Biochemist: The target is a DUF6855 domain-containing protein from an unclassified Phycicoccus.

Target sequence: MGAGTKDDPWTLRTPPGSGDYTMYRDDDTDPPQLVCQVGSTRLTYDARVIDDLHAWLREQGDWVPLGSADEQKPAKDGTVEAWARSEGNPLGGWYGLRKGYRGRVGMYLPPLLEELGLAEVEHQPRNNRMRAI

Starting nanobody, numbered sequentially: QVQLQESGGGLVQAGGSLRLSCAASGNLSSLNVMGWYRQAPGKEREFVASINTVGKTKYADSVKGRFTISRDNAKNTVYLQMNSLKPEDTAVYYCAVRELPGGSIGNLRFYWGQGTQVTVSS

The two are predicted to dock like this:
């Protein structure tokens, strides 16, 4: 259940359960960021993504597919990943914090929302979905 | 504020069973996770199990298959059924609750119970 700080981060697994990673909220930045550590790779997100994704999932009212994390291909419409890249989301598509950096929101945010008790997430080898609580 | 009250600890022989309960009183947000931690003498507190409001559970490897977490949402009460107890399960067991009032990560609250002693004799 970690506190979500640098010294006590959230310890998470990808939706299929195949990879481990950590996340913490960094309040020393403005705006606050989520710092995601996947092996040697560091990803950052605007921390508001937690609240924005949860609100959007509540508007859907049903299970939403997570989508592919393939950064070289367009995200399939109706997926969490497509929303995260969409100009229509609250940040205009840049939860990876800069233009052209996609951030793989559909891979790394769902397990955090599940850990926080905000969402249900499926854990199949592929084609996972999530829904707001 | 949320207050936590554990019960159900005690002394039991190895191979026995105990059931812990923890009732959360006060205004607990509907967006919460309830769980249990334990701390043996001279060791750090460690995660045991957690359960969210829709019944999704998580267990430490050391208790998987022996312990079962459950909850009653109407009573805001979490339970830990502990079967096949071993001397190494001896610890103070703490109820833990994490909530997100208003659904916002900025409002995150974390609560601990006072703990209940579980002693498993060989």
């Amino acid at each position: 259940m970690g506190a979500g700080t640098k010294d006590d981060p959230w310890t998470l697994r990808t939706p299929p359960g195949s990879g481990d990673y950590t996340m913490y909220r960094d309040d020393d930045t403005d705006p606050p960021q989520l710092v995601c550590q996947v092996g040697s790779t560091r990803l950052t997100y605007d921390a508001r993504v937690i609240d924005d994704l949860h609100a959007w999932l509540r508007e859907q009212g049903d299970w939403v597919p997570l989508g592919s994390a393939d950064e070289q291909k367009p995200a399939k419409d109706g997926t969490v990943e497509a929303w995260a890249r969409s100009e229509g989301n609250p940040l205009g598509g840049w939860y990876g914090l800069r233009k052209g950096y996609r951030g793989r929101v559909g891979m790394y945010l769902p397990p955090l929302l599940e850990e926080l008790g905000l969402a249900e997430v499926e854990h199949q080898p592929r084609n996972n979905r999530m829904r707001a609580i | 504020q949320v207050q936590l009250q554990e019960s159900g600890g005690g002394l039991v022989q190895a191979g026995g069973s105990l059931r812990l309960s923890c009732a959360a009183s006060g205004n607990l947000s509907s967006l919460n996770v309830m769980g249990w931690y334990r701390q043996a003498p001279g060791k750090e507190r460690e995660f045991v199990a957690s359960i969210n409001t829709v019944g999704k559970t998580k267990y430490a490897d050391s208790v998987k298959g022996r312990f079962t977490i459950s909850r009653d949402n109407a009573k805001n009460t979490v339970y830990l059924q502990m079967n096949s107890l071993k001397p190494e399960d001896t610890a103070v067991y703490y109820c833990a609750v994490r909530e997100l009032p208003g659904g916002s990560i900025g409002n995150l609250r974390f609560y601990w119970g006072q703990g209940t002693q579980v002693t498993v004799s060989s």

Structural biologist: All structures and changes in binding here come from computation, not measurement.

Biochemist: What does the binder mutation L108M do?

Structural biologist: It is predicted to boost binding. In CDR3, L108 only grazes the target's A3 and W10, whereas methionine settles against W10, perhaps because its flexible chain fits the ring better. Binder K58 also gains a hydrogen bond to the target's T11 backbone. M108 joins the parent sequence.

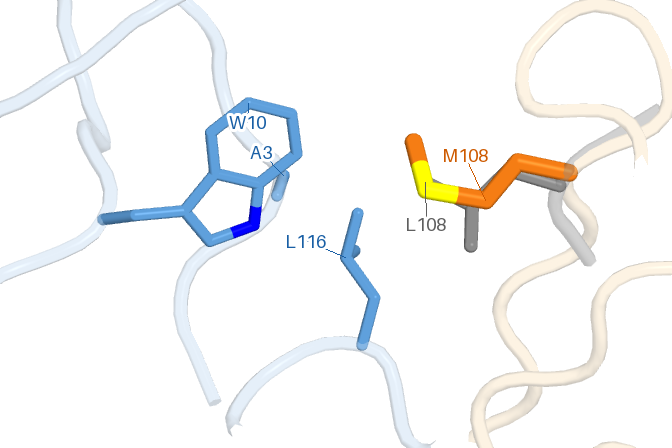
L108M near target A3, W10 and L116, with the old side chain gray, the new one orange and target residues blue. The close-ups each come from a single predicted structure, whose polar contacts are dashed; a bond that most other predictions lack is treated as absent in the text.

Biochemist: What about L100Q with I105L?

Structural biologist: Computed binding drops sharply, and no reliable pose emerges. In the parent's CDR3, L100 rests on target L118, while I105 contacts W10, I50 and L116 and hydrogen-bonds through its backbone to D51. Either added polarity or altered branching could spoil this hydrophobic fit. Neither is kept.

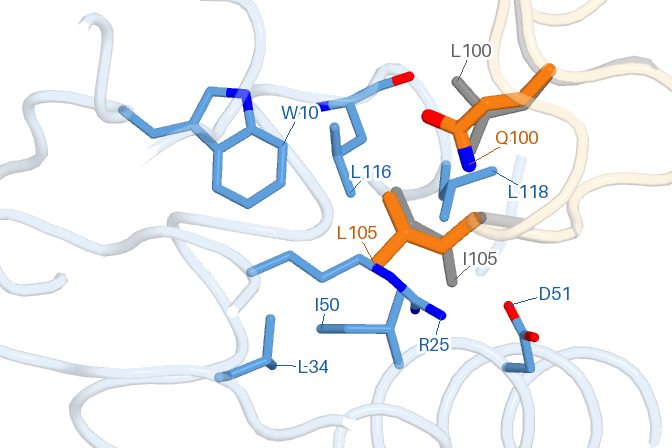
L100Q and I105L near target W10, I50, D51, L116 and L118.

Biochemist: And G103F?

Structural biologist: It is predicted to be strongly deleterious. This CDR3 glycine skims the target's D51, H54 and L118. Phenylalanine reaches H54, but binder V54 loses target E120 and K58 loses its T11 bond, suggesting that the bulk displaces the binder. Glycine stays.

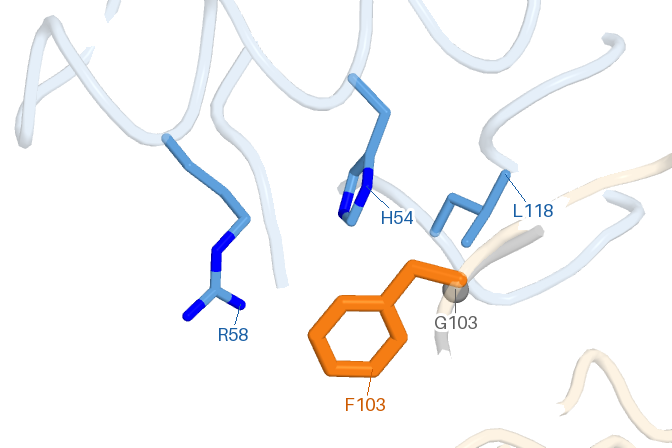
G103F near target H54, R58 and L118.

Biochemist: How does S104L fare next door?

Structural biologist: Predicted affinity increases. Serine hydrogen-bonds to target D51, and leucine lies against that residue instead. An exposed hydrogen bond competes with water, so covering more surface may be worth more. L104 is carried forward.

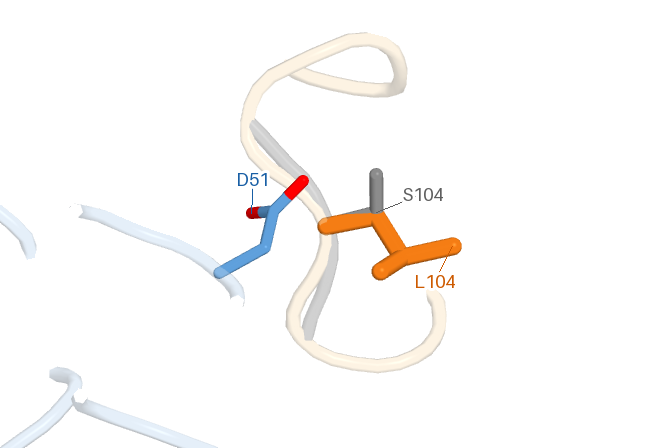
S104L beside target D51.

Biochemist: The next round pairs S30I and L31Y in CDR1.

Structural biologist: Computed binding goes up. Position 30 has no lasting target contact either way. L31 touches the target's L118 and I133, while tyrosine keeps L118 and exchanges I133 for H54. Ring-to-ring contact could help, though the pairing prevents assigning credit. Both enter the parent sequence.

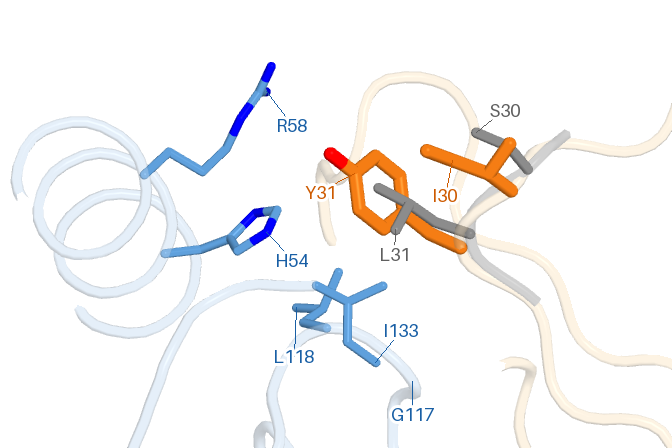
S30I and L31Y with target H54, L118 and I133.

Biochemist: What happens with Y31L and V33I?

Structural biologist: That variant is far less likely to bind, by the model, and cannot be placed with confidence. In the parent, Y31 meets target H54 and L118, and V33, also in CDR1, meets M1. Losing the ring or crowding M1 might be responsible. The parent stands.

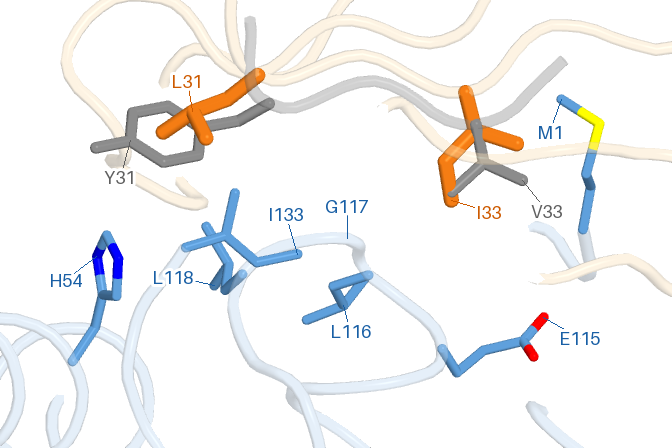
Y31L and V33I near target M1, H54 and L118.

Biochemist: And K56Y, in CDR2?

Structural biologist: It is predicted to be neutral. Both side chains lean on target E114, so the positive charge seems dispensable. Elsewhere, the binder's G103 backbone gains a hydrogen bond to target H54, and I105 loses target R25. Lysine is retained.

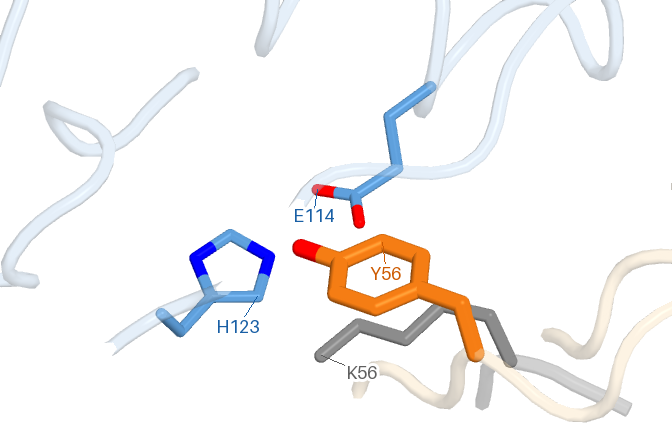
K56Y near target E114 and H123.

Biochemist: What does Y31N do?

Structural biologist: Predicted affinity decreases steeply, with no trustworthy pose. Small, polar asparagine probably cannot cover the target's H54 and L118 as the ring does. Tyrosine stays.

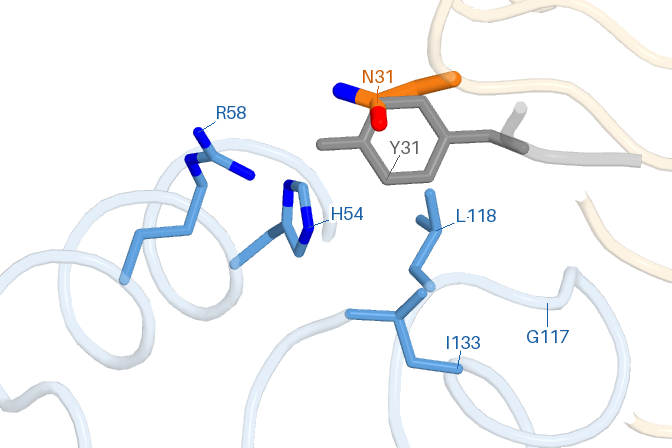
Y31N near target H54, L118 and I133.

Biochemist: How about V97D with R98Q, in CDR3?

Structural biologist: Together they are predicted to diminish binding greatly. Position 97 hardly reaches target M1 either way. R98, however, forms a salt bridge with target E115, hydrogen-bonds to the backbones of M1, G2 and E115, and lies against M1 and L116. Glutamine bonds to A3 and W10 instead, and binder I105 loses W10 and L116. Losing arginine's network is a plausible cause, but aspartate could also disturb the fold. Both are dropped.

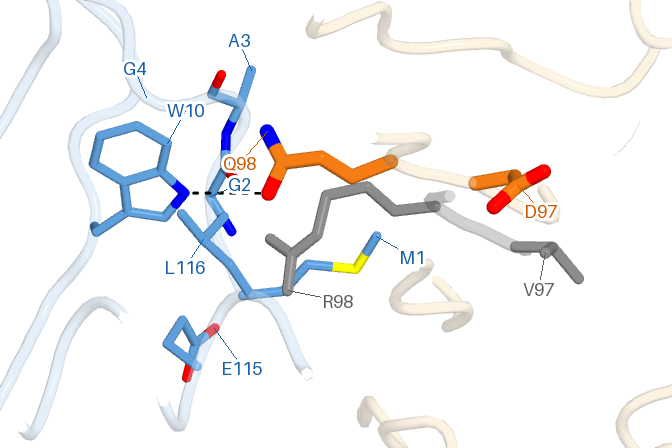
V97D and R98Q near target M1, G2, A3, W10, E115 and L116.

Biochemist: What about N52V?

Structural biologist: Computed binding falls a long way, leaving the pose uncertain. This CDR2 asparagine only brushes the target's E114, G117, A119 and I133, so contacts explain little. It may support the loop's shape, and it stays.

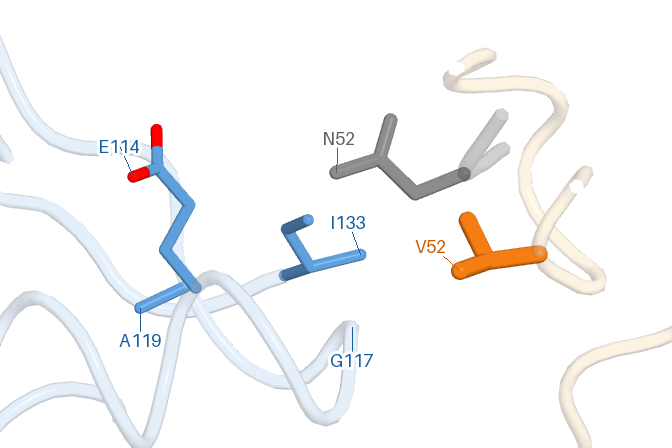
N52V near target E114, G117, A119 and I133.

Biochemist: And M34V, in CDR1?

Structural biologist: The model makes it much less likely to bind and finds no convincing pose. M34 scarcely meets target M1. This position usually points into a nanobody's core, so valine may undermine the loop from beneath. Methionine remains.

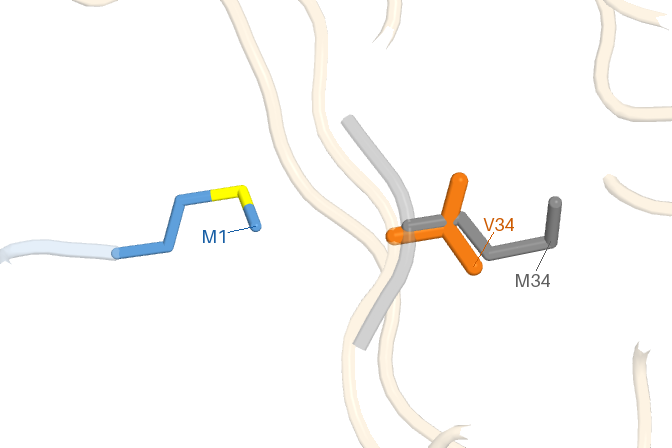
M34V, overlaid on the parent's pose, near target M1.

Biochemist: The next round combines V33D and V54W.

Structural biologist: Predicted affinity decreases substantially. Aspartate still touches target M1, but puts a charge against a hydrophobic side chain. In CDR2, tryptophan keeps valine's contact with target I133 and loses E120. Binder K56 gains a salt bridge to target E114, while K58 loses its bond to the T11 backbone. Either mutation could be at fault, and neither is kept.

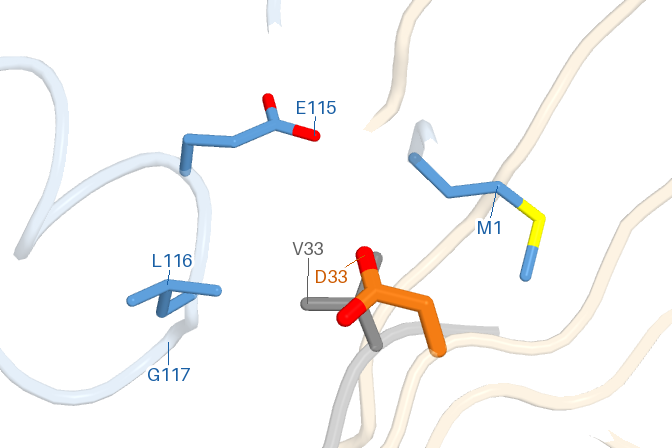
V33D near target M1, E115, L116 and G117.

Biochemist: What does V33I do alone?

Structural biologist: Computed binding is essentially unchanged, so valine stays. Isoleucine keeps target M1 and adds L116 and G117 without evident benefit. That points toward Y31L, or the combination, in the earlier paired loss, although leucine is tolerated at 31 while position 30 is serine.

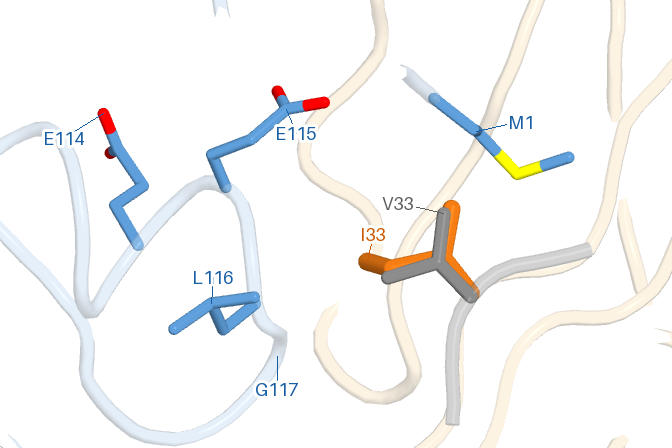
V33I near target M1, L116 and G117.

Biochemist: And G35Y with R98T?

Structural biologist: The pair is predicted to be highly deleterious. G35 in CDR1 just grazes target M1, and tyrosine just grazes E115. Threonine gives up arginine's salt bridge and hydrogen bonds, retaining only a faint touch on target L116. Binder V33 and Y37 also lose M1. This again suggests R98 matters, though tyrosine's bulk may contribute. The parent is unchanged.

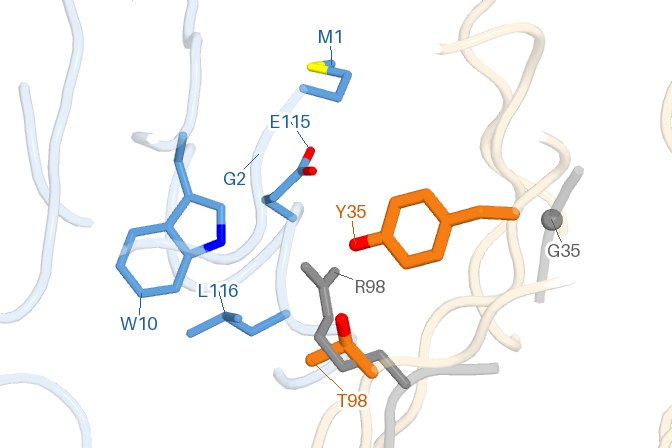
G35Y and R98T near target M1, G2, E115 and L116.

Biochemist: How does Y31H fare?

Structural biologist: Predicted affinity holds about level. Histidine keeps the target's H54 and L118, and adds contact with I133 and a hydrogen bond to its backbone. A different ring apparently serves equally well. Y31 stays.

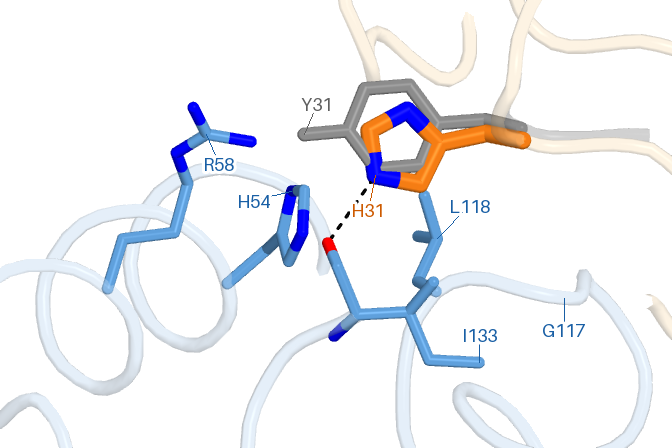
Y31H near target H54, L118 and I133.

Biochemist: What about N52L?

Structural biologist: It is predicted to diminish binding severely, and no dependable pose remains. Leucine and valine both fare poorly, hinting that asparagine's polar amide matters despite its slight contacts around target E114 and G117. N52 is retained.

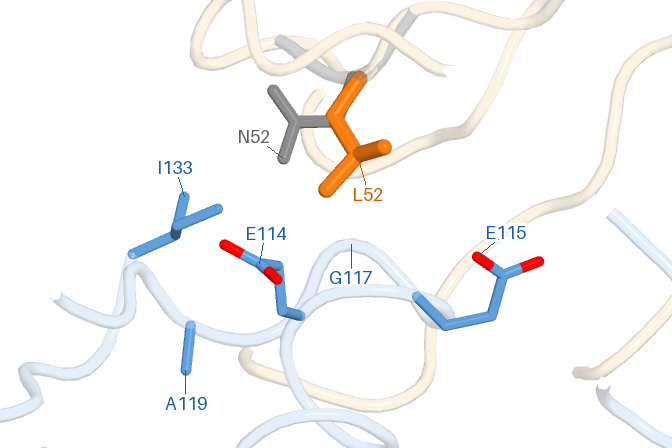
N52L, overlaid on the parent's pose, near target E114, G117, A119 and I133.

Biochemist: And L100F?

Structural biologist: Computed binding goes down. Phenylalanine touches the target's L116 and L118, as leucine does, while binder I105 loses target R25 and gains packing against D51. The contacts give no clear reason, though the ring may fit less snugly. Leucine stays.

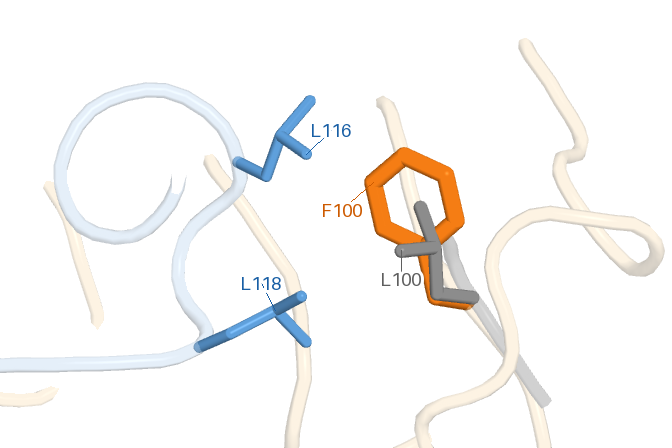
L100F beside target L116 and L118.

Biochemist: Which design comes out best overall?

Structural biologist: The one carrying S30I, L31Y, S104L and L108M. Its predicted binding is far better than the starting design's, and its modelled interface is confident.

Final sequence: QVQLQESGGGLVQAGGSLRLSCAASGNLSIYNVMGWYRQAPGKEREFVASINTVGKTKYADSVKGRFTISRDNAKNTVYLQMNSLKPEDTAVYYCAVRELPGGLIGNMRFYWGQGTQVTVSS

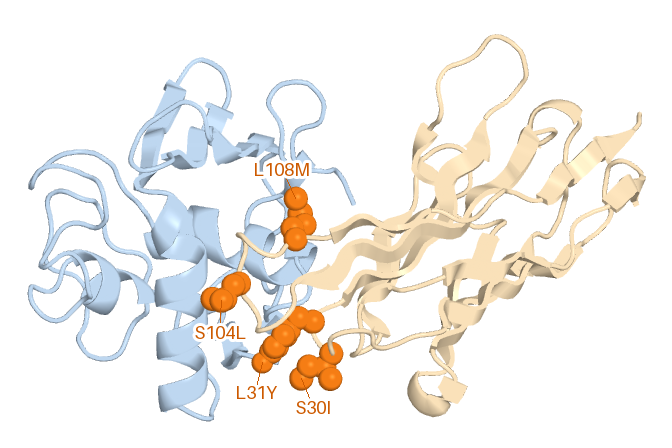
The final complex, with the target pale blue, the binder pale orange and side chains that differ from the start as orange spheres.

Biochemist: So what does this target want from a binder?

Structural biologist: The predictions favor enclosing the target's M1 with binder V33, Y37, F47, S50, R98 and F110, and meeting its E115 with positive charges at 58 and 98. Arginine suits 98 because it also hydrogen-bonds to the target's backbone.

They favor aliphatic side chains at binder 100 and 105 over the patch formed by target W10, I50, L116 and L118. They also favor tyrosine or histidine at 31 against target H54 and L118, leucine at 104 against D51, and methionine at 108 near A3 and W10.

They argue against phenylalanine at binder 100 or 103, asparagine at 31, valine at 34 and aliphatic replacements for N52. Replacing R98 or putting a charge at 33 also looks risky, though that evidence comes only from paired mutations.